Scientist: The target is a bacterial polymerase nucleotidyl transferase domain-containing protein, with this sequence: MNKAIIDEAAAVLKSVLTDEFGDGIELTMFGSAVRGTYDRESDIDILVLLPFEPTTNIEETIFGIAFDIELKYNIVFGLIVYSGRFWNSELAATMPLHRNIEREGARI

The starting design is a 66-residue minibinder: QEELELEEYLRNFFLRMKVIDRYIDKKLNGGNLTEDEADLIIRIFYKLIRKVIKMFVEYRRSKRKQ

Predicted complex (target, then binder):
């Protein structure tokens, strides 16, 4: 698995999610994909921020879109979905995940 | 904080499994699930299960240190 495939798959994910949910959606890559330490066994870790509160149906739609892309590119995503409102809250700021993404994340 | 991340990861894990299960049902009703599809699905489940185990072990360790 190489960076060109990772970047293409991430771009397709952003394109399809933007078509489905609008331009207010934000995607940030983190983890091994950003650090360049990826291999066939690595997840492509992506934070998805929605401009509204996600429902279960919305999250199922997102995971379905992601799975179609996983099949096409033979990759595995590690998706995490939050609202922008939650992500910017004081509670979210206490999460180790939040600190890691704020420190090393790459906007897509 | 580790507890919140574990709970959210478990929630995402089950939603993702639900999506994949629907896909499997669809393909089996249509008569084929390719070897490549099965390999990917197995890899996804394997990774998710390993992550859950690691997070649970780390959560248990943090509780004992407190």
């Amino acid at each position: 698995m190489n960076k060109a495939i990772i970047d293409e798959a991430a771009a397709v994910l952003k394109s399809v999610l933007t078509d489905e949910f609008g331009d207010g959606i934000e995607l940030t890559m983190f983890g091994s994909a950003v650090r360049g330490t990826y291999d066939r066994e690595s997840d492509i870790d992506i934070l998805v921020l929605l401009p509204f509160e996600p429902t279960t149906n919305i999250e199922e739609t997102i995971f379905g879109i992601a799975f179609d892309i996983e099949l096409k590119y033979n990759i595995v995503f590690g998706l995490i979905v939050y609202s922008g409102r939650f992500w910017n809250s004081e509670l979210a700021a206490t999460m180790p995940l939040h600190r890691n993404i704020e420190r090393e994340g790459a906007r897509i | 904080q580790e507890e919140l991340e574990l709970e959210e990861y478990l929630r995402n894990f089950f939603l993702r499994m639900k999506v994949i299960d629907r896909y499997i049902d669809k393909k089996l009703n249509g008569g084929n699930l390719t070897e490549d599809e099965a390999d990917l699905i197995i890899r996804i489940f394997y990774k998710l299960i390993r992550k859950v185990i690691k997070m649970f072990v780390e959560y248990r360790r943090s509780k004992r240190k407190q």

Where do they meet?

Colleague: Every structure and outcome here is computed, and none is measured. The binder's first helix runs from the target's L91, M95, P96 and L97, past Y82, to a helix bearing acidic E59 and E60 and hydrophobic F63, F67 and L71. Its second helix also meets that target helix and reaches the target's V76 and the loop around D43.

Scientist: Taking that design as the baseline, what do Y23M and D39Y do in the first round?

Colleague: Together they are predicted to be harmful. The binder's Y23, in the first helix, rests against the target's F67 and L71, whereas methionine reaches only F67, and the binder's I20 loses F67 too. Position 39, in the second helix, has no lasting target contact either way. Poorer coverage of the hydrophobic patch may be the cost, but the edits aren't separated. Neither is kept.

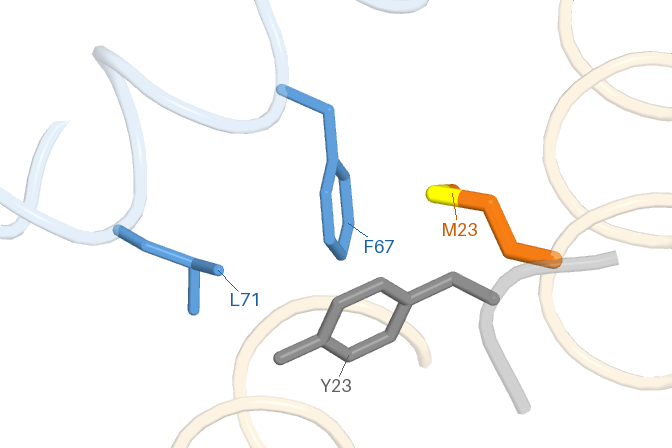
Y23M beside the target's F67 and L71, with the old side chain gray, the new one orange and target residues blue. Each close-up shows one of several predicted models, with close polar atoms joined by dashes; the description keeps to bonds found in a majority of the models.

Scientist: What about R43Q, in the second helix?

Colleague: Computed binding holds steady. The arginine hydrogen-bonds to the target's N74 but lies near the like charge of the target's R40. Glutamine removes that charge and only grazes N74, so the relief and the loss may cancel. The baseline stays.

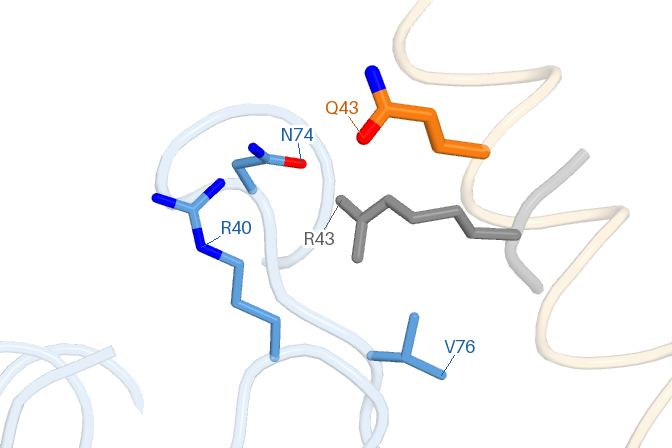
R43Q with the target's R40, N74 and V76.

Scientist: And L4I with D39K?

Colleague: The pair is predicted to be harmless, but brings no gain and isn't kept. Near the start of the first helix, isoleucine meets the target's L91 and M95 just as leucine does. The binder's position 39 still finds no steady partner, even with its charge reversed.

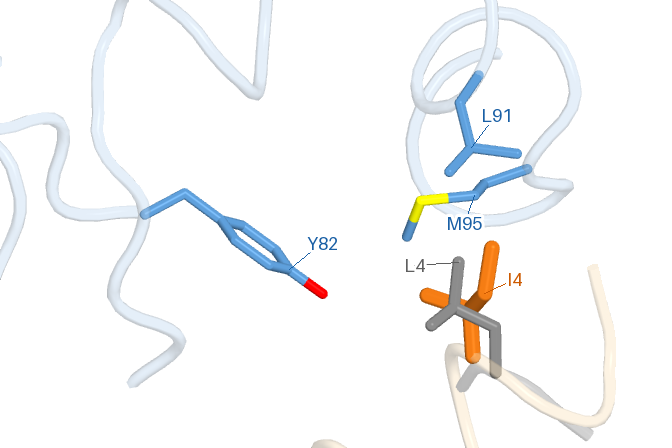
L4I with the target's Y82, L91 and M95.

Scientist: How does K47S fare?

Colleague: Computed binding goes up. The lysine, in the second helix, forms a salt bridge with the target's D43, hydrogen-bonds to the backbone of E41 and S42, and leans on E41 and V76. Serine has just a hydrogen bond to D43. Meanwhile the binder's E8 and Y9 reach the target's I80, and its N12 bonds to the backbone of the target's L79. Perhaps the smaller residue lets the first helix settle against that strand. K47S joins the baseline.

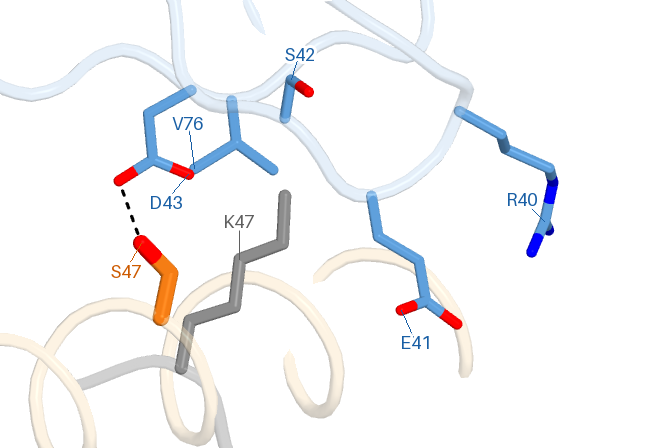
K47S with the target's R40, E41, S42, D43 and V76.

Scientist: What happens with E5D and E8M, both in the first helix?

Colleague: That combination is predicted to be helpful. The shorter aspartate still touches the target's P96 and L97 and bonds to the L97 backbone. The binder's E8 lies against the target's I80 and Y82, close to negatively charged E59. Methionine keeps those neighbours without the charge, which plausibly suits a nonpolar surface beside an acid. The binder's R11 also gains a hydrogen bond to the target's T56. Neither edit can take the credit alone, and both carry forward.

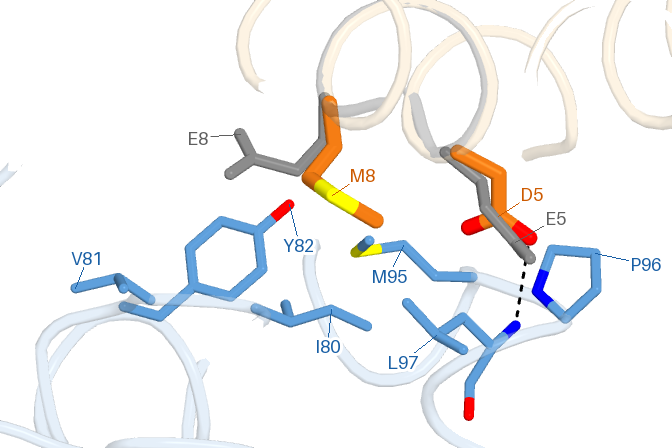
E5D and E8M with the target's I80, V81, Y82, M95, P96 and L97.

Scientist: What does Y23F do?

Colleague: It is predicted to be neutral. Phenylalanine covers the target's F67 and L71 as tyrosine does, suggesting that the hydroxyl adds little. The baseline keeps Y23.

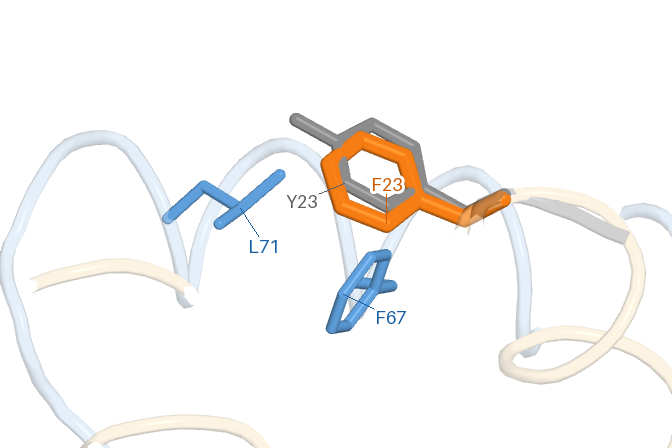
Y23F with the target's F67 and L71.

Scientist: And R16H, midway along the first helix?

Colleague: Computed binding goes down sharply. Arginine lies against the target's F63, forms a salt bridge with E70 and hydrogen-bonds to the backbone of F77. Histidine keeps F63 and hydrogen-bonds to E70, but the salt bridge and the backbone link are gone. Being shorter and mostly uncharged, it probably cannot tie the target's helix and strand together as arginine does. R16 stays.

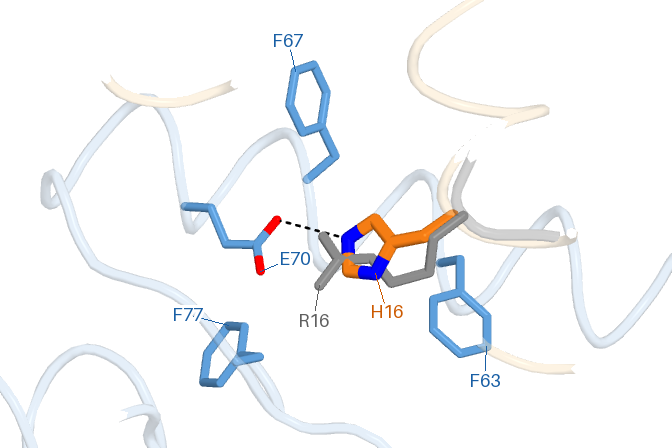
R16H with the target's F63, F67, E70 and F77.

Scientist: What about L4I by itself?

Colleague: Computed binding is essentially unchanged. Both side chains contact the target's L91 and M95, so this patch seems to accept either branching pattern. The baseline retains leucine.

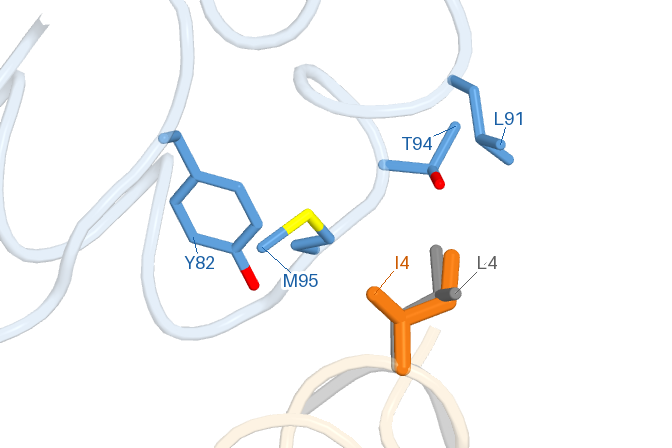
L4I with the target's Y82, L91, T94 and M95.

Scientist: How does a round with L15K and R43Q come out?

Colleague: It is predicted to be harmful. The binder's L15, in the first helix, sits against the target's E59 and F63. Lysine keeps both and forms a salt bridge with E59, but the binder's R11 loses its own bridge to E59 and its bond to T56. Glutamine at binder position 43 gives up the bond to the target's N74 and only brushes V76. R43Q was neutral on an earlier baseline, so I suspect the lysine, which may compete with R11 while putting charge beside an aromatic ring. It isn't isolated, though. Both edits are dropped.

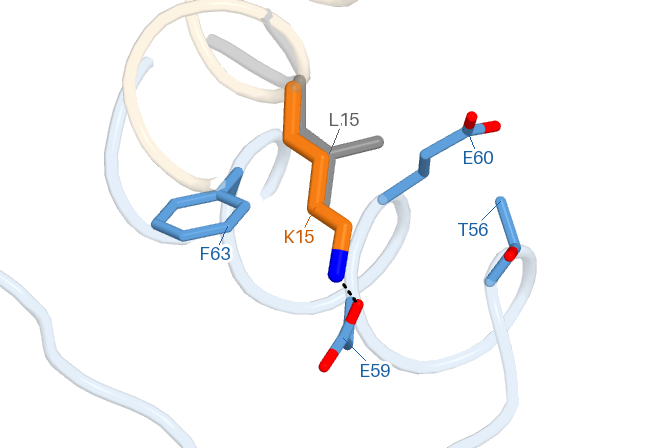
L15K with the target's T56, E59, E60 and F63.

Scientist: One helical turn along, what does K18H do?

Colleague: The edit is predicted to be harmless. Histidine still touches the target's E60 but loses lysine's salt bridge. The binder's R22 also pairs with E60, which may make that bridge dispensable. With nothing gained, K18 remains.

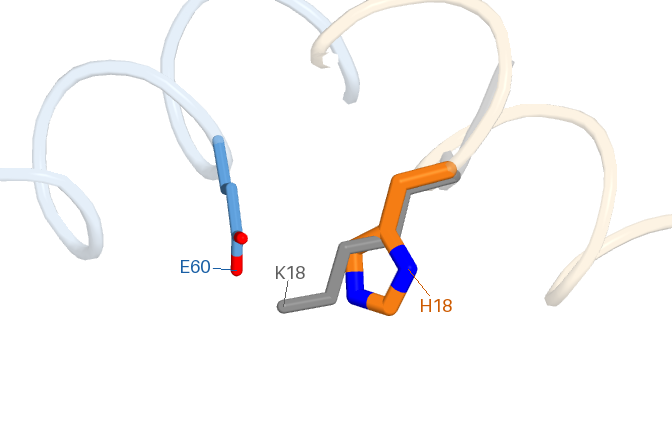
K18H with the target's E60.

Scientist: What about Q1N, in the loop at the binder's tip?

Colleague: Computed binding goes up. Both residues form a backbone-to-backbone hydrogen bond with the target's T94. Asparagine nestles against T94, while a further hydrogen bond from glutamine's backbone disappears. The shorter side chain may fit more snugly, but the contacts don't clearly explain the gain. Q1N enters the baseline.

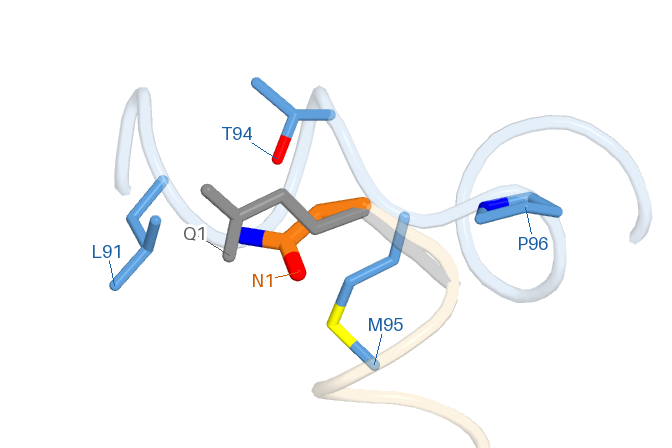
Q1N with the target's L91, T94, M95 and P96.

Scientist: And R11K, in the first helix?

Colleague: It makes no real difference to computed binding. Lysine preserves the salt bridge with the target's E59, so either positive side chain appears to serve. R11 stays.

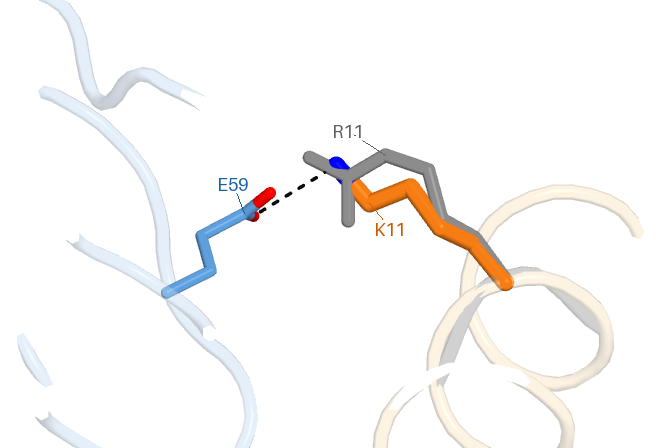
R11K with the target's E59.

Scientist: How does L40F fare in the second helix?

Colleague: It is predicted to be harmful. Leucine rests against the target's E70 and L71, and phenylalanine extends that reach to N74, I75 and V76. Touching more residues need not mean fitting better. The rigid ring may crowd this corner, although the contacts alone don't show that. The baseline keeps L40.

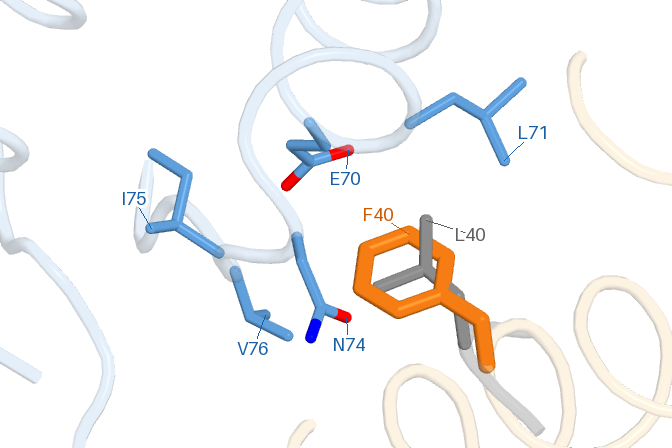
L40F with the target's E70, L71, N74, I75 and V76.

Scientist: What does Y23F do now that the baseline has N1?

Colleague: Computed binding again stays level. Either ring lies against the target's F67 and L71, and tyrosine is retained.

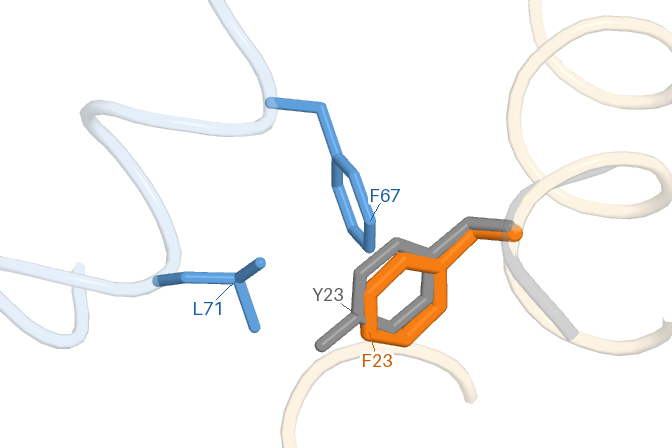
Y23F beside the target's F67 and L71.

Scientist: And Y9D, in the first helix?

Colleague: Computed binding goes down a long way. Tyrosine only skims the target's I80 and L97, and aspartate has no stable target contact. Such light contact hardly explains so large a drop. The ring may shelter that hydrophobic edge, or aspartate, a poor helix former, may unsettle the binder's helix. Y9 stays.

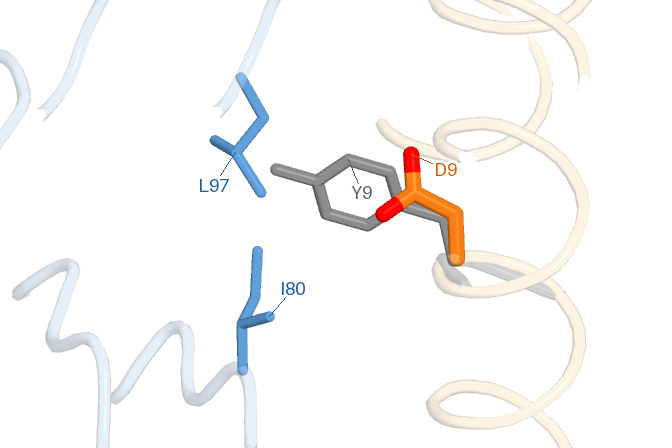
Y9D with the target's I80 and L97.

Scientist: What about L40D?

Colleague: That edit is predicted to be harmful. In place of leucine's contact with the target's E70 and L71, aspartate just grazes L71 and N74. The binder's I41 also loses the target's F67, and its R43 loses V76. A short acid probably suits neither the hydrophobic L71 nor the acidic E70. Taken with L40F, this suggests a place for a medium-sized nonpolar residue, and leucine remains.

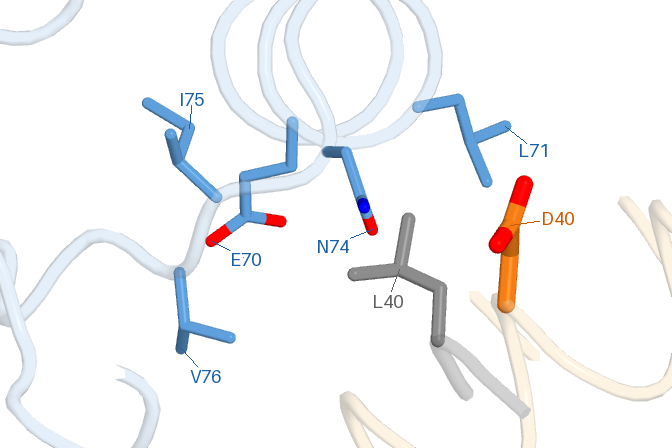
L40D with the target's E70, L71, N74, I75 and V76.

Scientist: Which design is best overall, then?

Colleague: The one carrying Q1N, E5D, E8M and K47S. Its predicted binding is far better than the starting design's, and its interface is modelled with confidence. Its sequence is: NEELDLEMYLRNFFLRMKVIDRYIDKKLNGGNLTEDEADLIIRIFYSLIRKVIKMFVEYRRSKRKQ

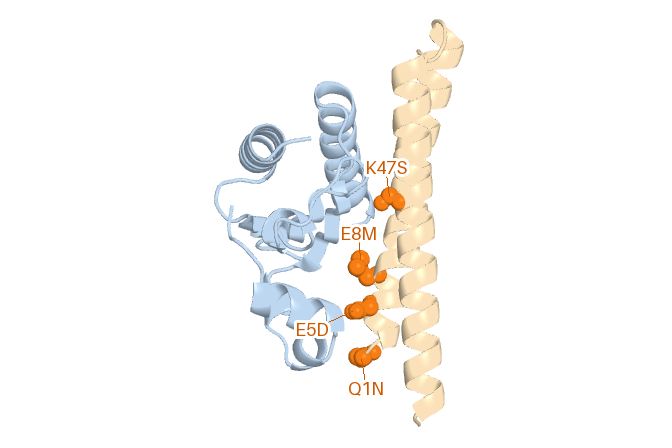
The whole final complex, with the target pale blue, the binder pale orange and side chains that differ from the start as orange spheres.

Scientist: So what does this target want from a binder?

Colleague: The predictions favor arginine at binder position 16, linking the target's E70 to its F77 backbone, and keeping tyrosine at 9, near the target's I80 and L97. Nonpolar side chains cover the hydrophobic surface: leucine or isoleucine at 4 for the target's L91 and M95, leucine at 15 for F63, either tyrosine or phenylalanine at 23 for F67 and L71, and leucine at 40 for L71.

They also favor asparagine at binder position 1 by the target's T94, a small serine at 47 by D43, and aspartate at 5 together with methionine at 8, along L97, I80 and Y82. Either arginine or lysine at 11 can pair with the target's E59, while the binder's charges at 18 and 43 each look dispensable.

The substitutions to avoid in the binder, by these predictions, are above all histidine at 16 and aspartate at 9, then a bulky ring or an acid at 40. Lysine at 15 and methionine at 23 are also suspect, though each appears only alongside another edit.